Interviewer: The target is a DUF6924 domain-containing protein from Saccharopolyspora, with this sequence: MKPFPTWDENSDMLLVRTDFSDDAVWRSVLSRMQGPTPEDEDEFTAEYLIVDDPAYAGLAKEQIYELTDPERGALFVVDKTTITDPEHPVWIVSVSDENERIDFRCLPEEAIGIENNLSMANMDLEEFHEAADSDGVFRGFED

The starting minibinder is: SRALRKARRKLRRENPEAYKQVVRKINRGLKSGKGPPTRLSQLEFLLKAYQELAKREKKGKETILRIIEVLKEEIRKAQ

The complexes are modelled, and every binding outcome is predicted from them, not measured.

Binder R9, in helix 1, forms salt bridges with target D97 and D124. Imagine a variant differing only by R9A. How would its predicted affinity compare?

Designer: Predicted affinity is lower, and the binder cannot be placed reliably on the target. Alanine has no charge to offer those aspartates, which probably explains the loss. The starting design remains the current lead.

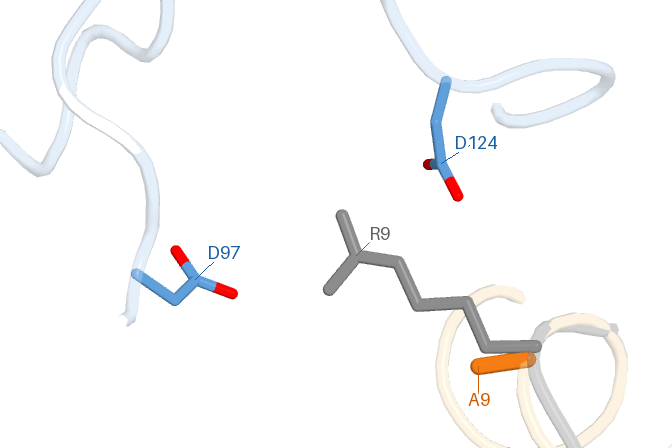
R9A laid onto the earlier pose near target D97 and D124, with the old side chain gray, the new one orange and target residues blue. In every panel, a dashed line is a polar contact in that particular model; a bond that most other predictions lack is treated as absent in the text.

Interviewer: Binder V23, in helix 2, rests against target M123. Suppose V23Y were present. Would you predict a poorer binder?

Designer: Yes, a poorer one is predicted, again with an uncertain placement. The tyrosine ring is probably too large for this space.

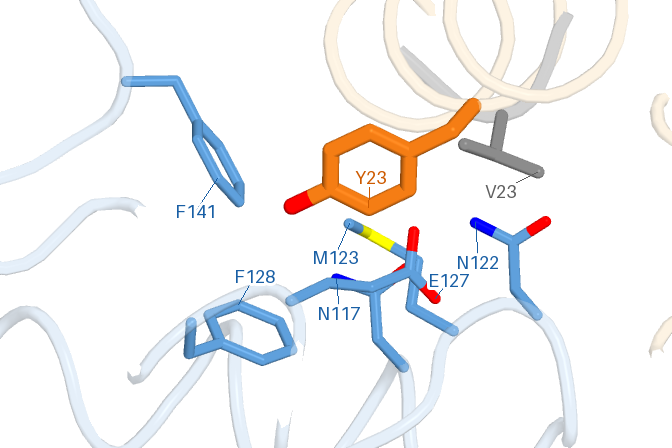
V23Y laid onto the earlier pose, with target N117, N122, M123, E127, F128 and F141.

Interviewer: Would you expect V23S, replacing that same valine beside target M123, to loosen the hold?

Designer: No, the predicted hold tightens, and this becomes the current lead. Binder S23 makes a backbone hydrogen bond with target N122, while binder L30 and L43 gain contact with target N117 and M120, respectively. In this sequence, a smaller residue may let its neighbours settle closer.

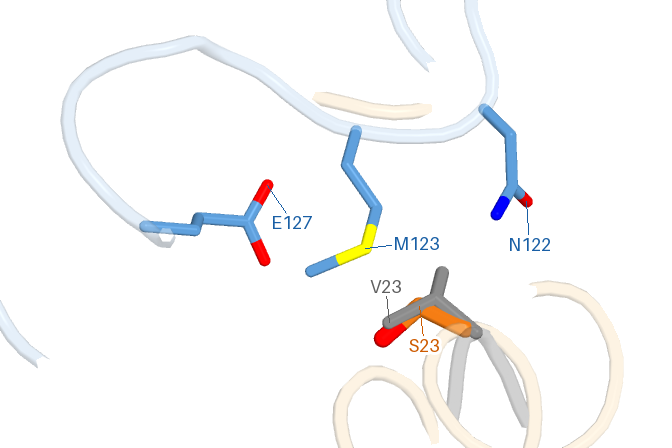
V23S with target N122, M123 and E127.

Interviewer: Binder L30 lies against target N117, and binder L46, in helix 3, grazes target M120. Would L30F+L46M be a stronger or weaker candidate in the predictions?

Designer: Far stronger, as modelled, so both replacements join the current lead. Binder F30 contacts target F44, N117 and M120, and binder M46 meets target M120 and N122. A broad ring and a flexible chain plausibly cover this patch more fully, though their contributions cannot be separated.

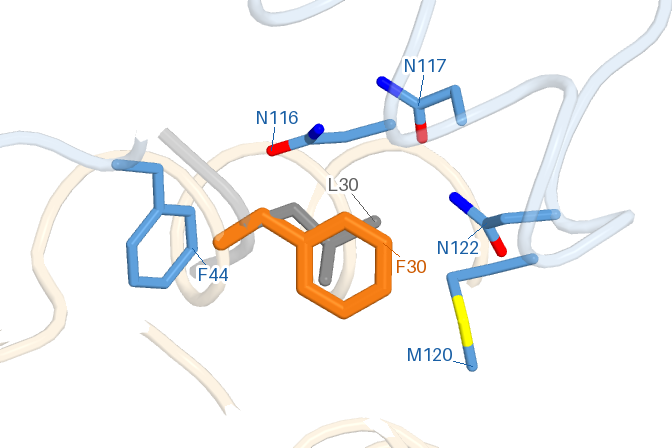
L30F with target F44, N116, N117, M120 and N122.

Interviewer: Binder R24 lies along target M123, F141 and D143, forming a salt bridge with the last. With R24V, is the modelled binder less sticky?

Designer: Yes, it is predicted to be far less sticky. Valine only brushes target M123, although binder F30 gains contact with target N122. The position seems to need arginine's reach and charge.

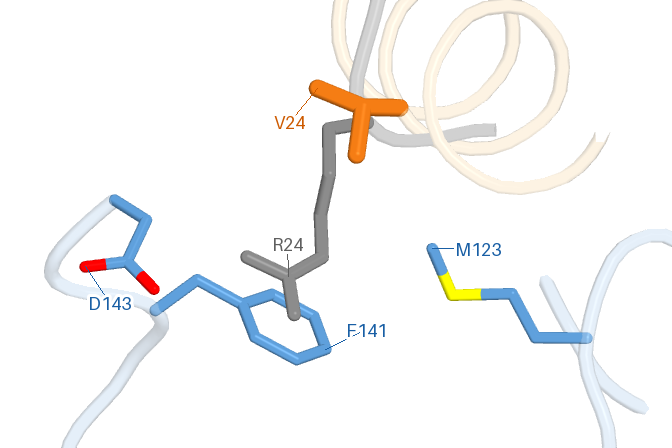
R24V with target M123, F141 and D143.

Interviewer: Binder R12 contacts target E127 and pairs with target E130. Imagine only R12E changes. How does predicted affinity compare?

Designer: It is computed to be lower than the current lead's. The glutamate has no lasting contact, probably because the acidic target helix repels it. Binder R5 gains a salt bridge to target D124, while binder R8 loses its packing against target A121.

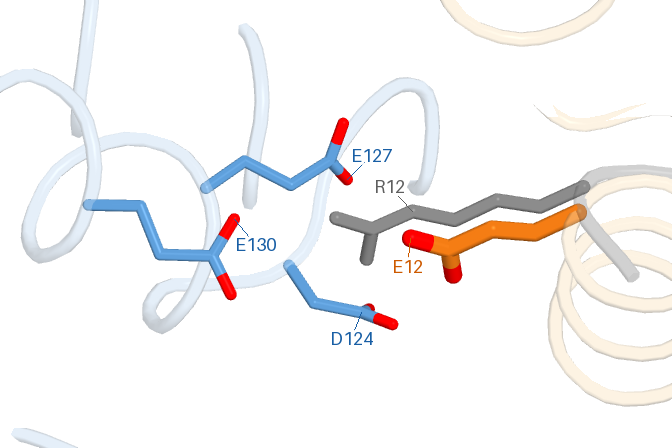
R12E with target D124, E127 and E130.

Interviewer: Binder G35, in a loop, skims target D42 and F44. Suppose G35K were present. Would predicted binding suffer?

Designer: Yes, the prediction is poorer. Lysine only grazes target D42, E43 and F44, forming no salt bridge. Those contacts don't explain the decline; perhaps the loop needs glycine's backbone freedom.

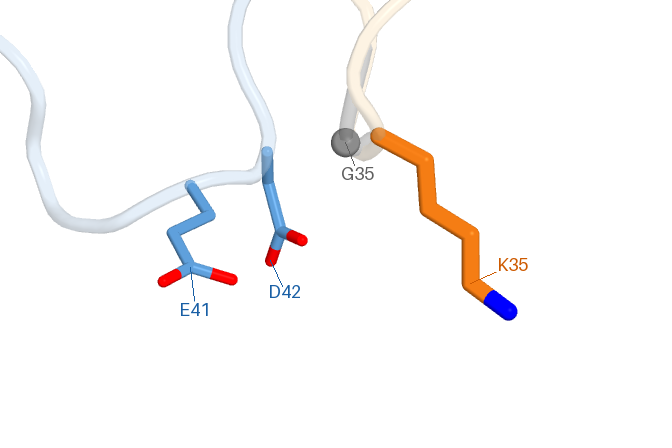
G35K with target E41 and D42.

Interviewer: In the same loop, binder P37 sits against target F44. Would you expect P37M to loosen the hold?

Designer: No, the predicted hold is about unchanged. Methionine makes only light contact with target F44, suggesting that close packing here matters little. The current lead keeps proline.

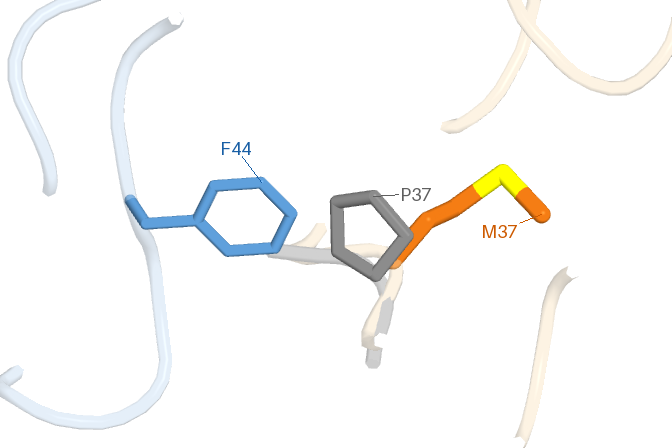
P37M with target F44.

Interviewer: Binder P36 has no persistent target contact. Would P36L be predicted to make a stronger or weaker candidate?

Designer: Stronger, by the prediction, and it enters the current lead. Leucine brushes target F44, while binder P37 stops packing there. That hardly accounts for the gain, but removing a rigid proline may let the loop sit more comfortably.

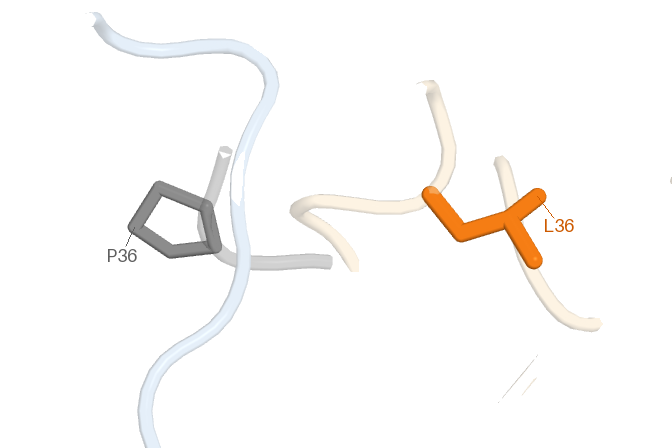
P36L with the old binder laid onto the new pose and no target residue close enough to draw.

Interviewer: Binder Y19, in helix 2, leans on target E127 and hydrogen-bonds to it. With Y19M, does the modelled binder become less sticky?

Designer: No, it is predicted to be about equally sticky. Methionine keeps no regular target contact, while binder R28 gains one with target D143. The tyrosine's hydrogen bond appears dispensable, or its loss is offset. The current lead retains Y19.

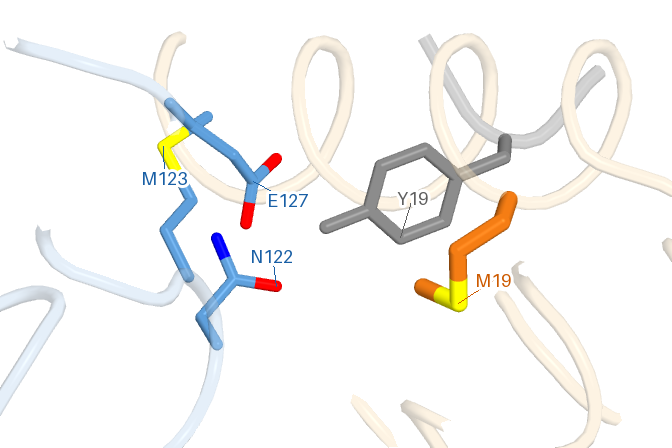
Y19M with target N122, M123 and E127.

Interviewer: Binder R24 now touches target F141 and pairs with target D143. Imagine R24I alone. How would predicted affinity compare?

Designer: Predicted affinity is far lower. Isoleucine nestles against target M123 and F141 but cannot form the salt bridge. As with valine, hydrophobic contact seems a poor substitute for that charge pair.

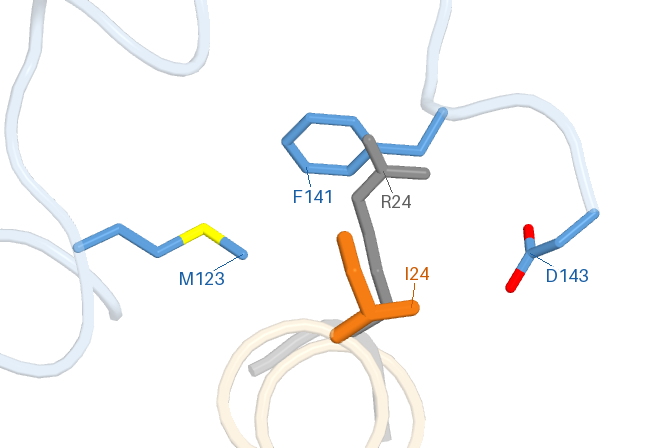
R24I with target M123, F141 and D143.

Interviewer: Binder S23 has its backbone hydrogen bond with target N122 and now contacts target M123. Suppose S23V were present. Would you predict a poorer binder?

Designer: No, a better one is predicted, so valine returns to the current lead. It keeps both interactions and adds packing against target N122. The earlier preference has reversed, perhaps because L30F, L46M and P36L have since altered how this position meets the target.

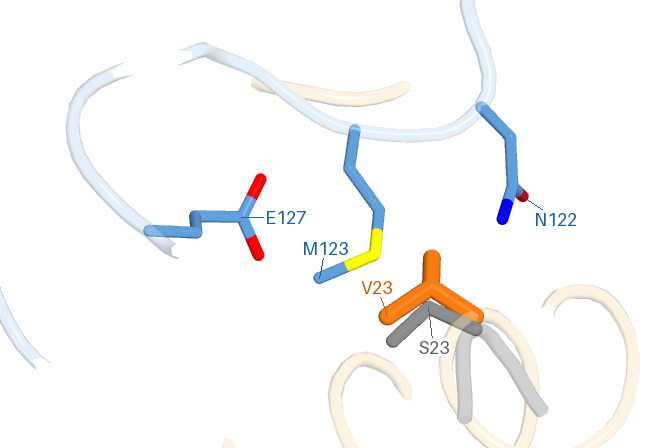
S23V with target N122, M123 and E127.

Interviewer: Binder V23 thus touches target N122 and M123, while binder Q42, in helix 3, touches target M120. Would you expect V23S+Q42L to loosen the hold?

Designer: Yes, the predicted hold loosens. Serine keeps the backbone hydrogen bond but loses the packing, and leucine still meets target M120. Binder R8 gains packing against target A121, and binder F30 a backbone hydrogen bond with target N116. Losing valine's fit may be the cost, but Q42L could contribute.

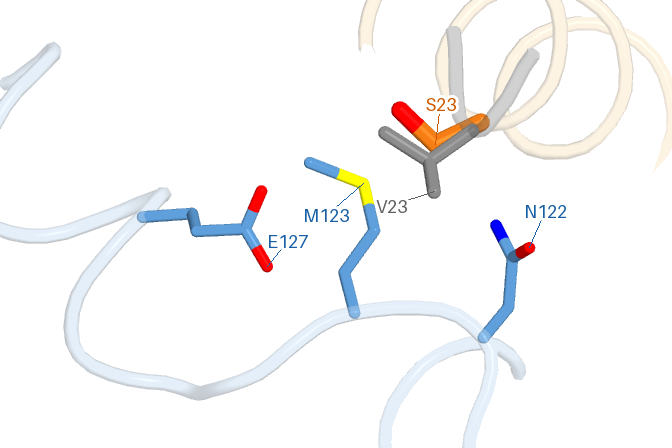
V23S with target N122, M123 and E127.

Interviewer: Binder R2, early in helix 1, forms a salt bridge with target E71. Is R2K a stronger or weaker candidate, as modelled?

Designer: Neither; the predictions look equivalent. Lysine finds no consistent partner, so this bridge probably adds little, at least while the positive charge remains. The current lead keeps arginine.

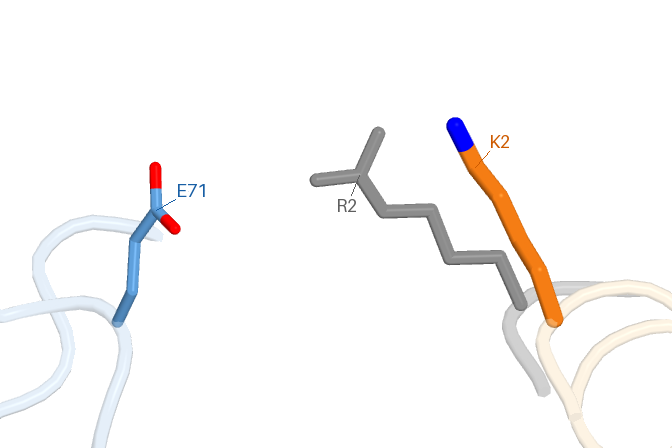
R2K with target E71.

Interviewer: Binder R8 hydrogen-bonds to the target backbone at A121 and N122, lies against target N122 and M123, and forms salt bridges with target D124 and E127. With R8V, is the modelled binder less sticky?

Designer: Yes, far less sticky in the prediction. Valine merely skims target A121 and N122. Binder R5 gains a hydrogen bond to the backbone of target L118, and binder R12 switches its bridge from target E130 to D124. These shifts apparently cannot replace an arginine that engages backbone and acids together.

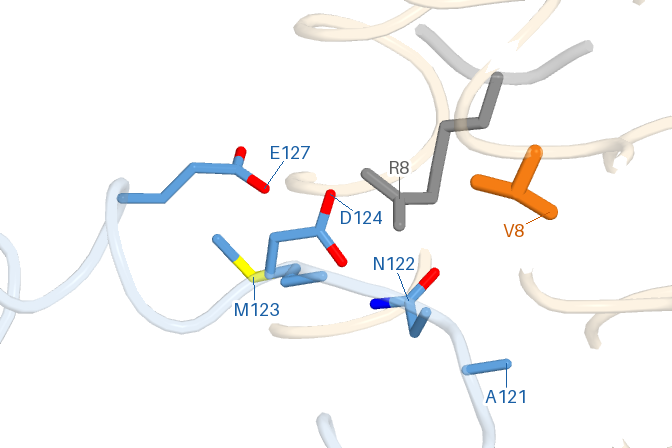
R8V with target A121, N122, M123, D124 and E127.

Interviewer: Binder V23 sits against target N122 and M123, whereas binder S32, in helix 2, has no stable target contact. Imagine V23A+S32T. How would predicted affinity compare?

Designer: It is predicted to be lower. Alanine retains only the backbone hydrogen bond with target N122, and threonine finds no steady partner, although binder R8 gains packing against target A121. Losing valine's packing is the likelier cause, but neither replacement is isolated.

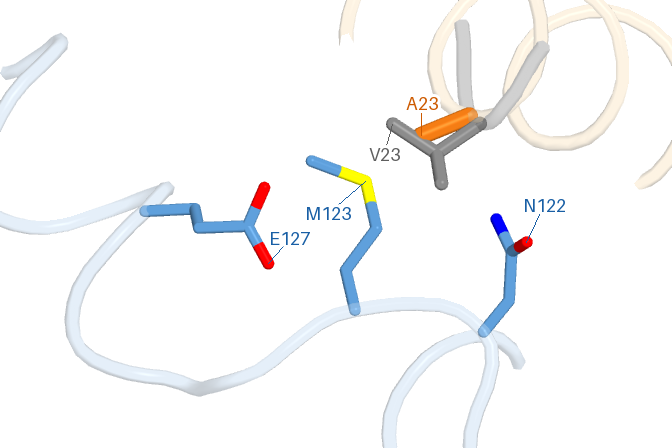
V23A with target N122, M123 and E127.

Interviewer: Binder Y19 still touches and hydrogen-bonds to target E127. Suppose Y19W were present. Would predicted binding be poorer?

Designer: Yes, the prediction is far poorer. Tryptophan touches target E127 without the hydrogen bond, and binder R12 loses its contact there, while binder F30 gains a backbone hydrogen bond with target N116. Since methionine is tolerated without tyrosine's bond, the bulky ring is the more plausible problem.

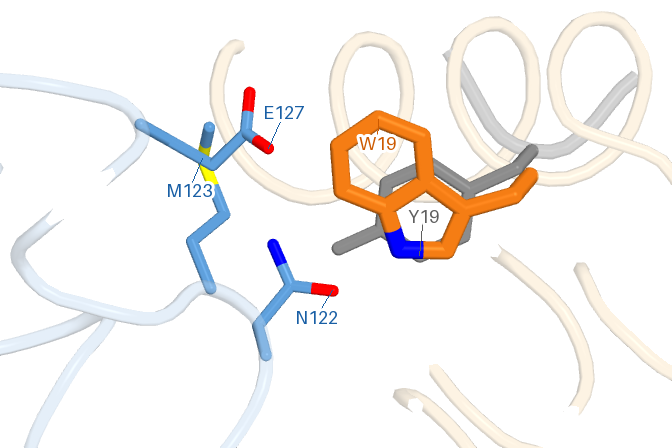
Y19W with target N122, M123 and E127.

Interviewer: Binder R24 contacts target F141 and bridges to target D143, and binder loop residue G33 grazes target E43 and F44. Would you expect R24I+G33F to loosen the hold?

Designer: Yes, the predicted hold loosens greatly. Isoleucine meets target F141 and phenylalanine meets target E43, but binder positions 24 and 28 both lose their bridges to target D143. R24I alone is very costly in an earlier variant, so it could explain this; the effect of G33F is unclear.

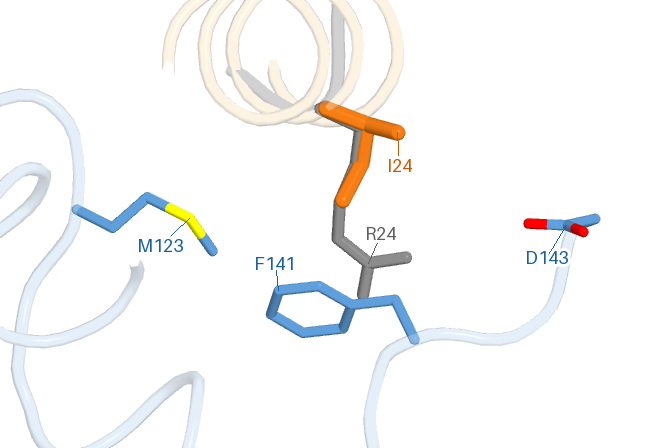
R24I with target M123, F141 and D143.

Interviewer: Which design ranks best overall?

Designer: The one differing from the start by L30F+P36L+L46M. It is predicted to bind far better, with a confidently modelled interface. Its sequence is: SRALRKARRKLRRENPEAYKQVVRKINRGFKSGKGLPTRLSQLEFMLKAYQELAKREKKGKETILRIIEVLKEEIRKAQ

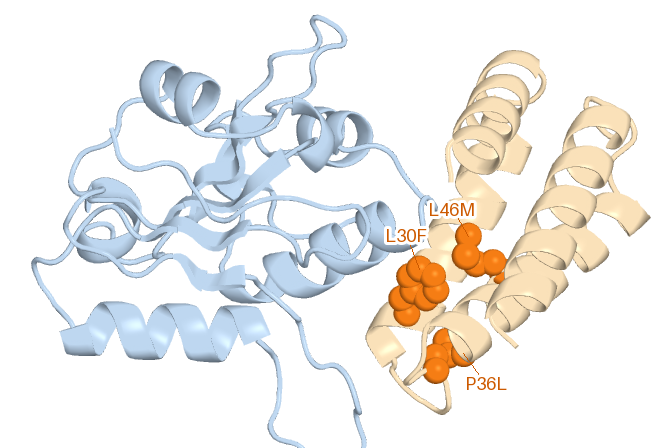
The final complex, with the target pale blue, the binder pale orange and side chains that differ from the start as orange spheres.

Interviewer: What does this target want from a binder?

Designer: The predictions favor long, positive side chains facing its acids: above all binder R8 at target D124 and E127 and binder R24 at target D143, supported by binder R9 and R12. Around target M120, they favor aromatic F30 together with flexible M46 on the binder. Binder position 23 suits a compact residue, valine in the final setting and serine in the starting one, and the binder loop does better with glycine at 35 and leucine at 36.

They tolerate R2K, Y19M and P37M. They disfavor trading the key arginines for aliphatic or acidic residues, or putting tyrosine at binder position 23 or tryptophan at 19.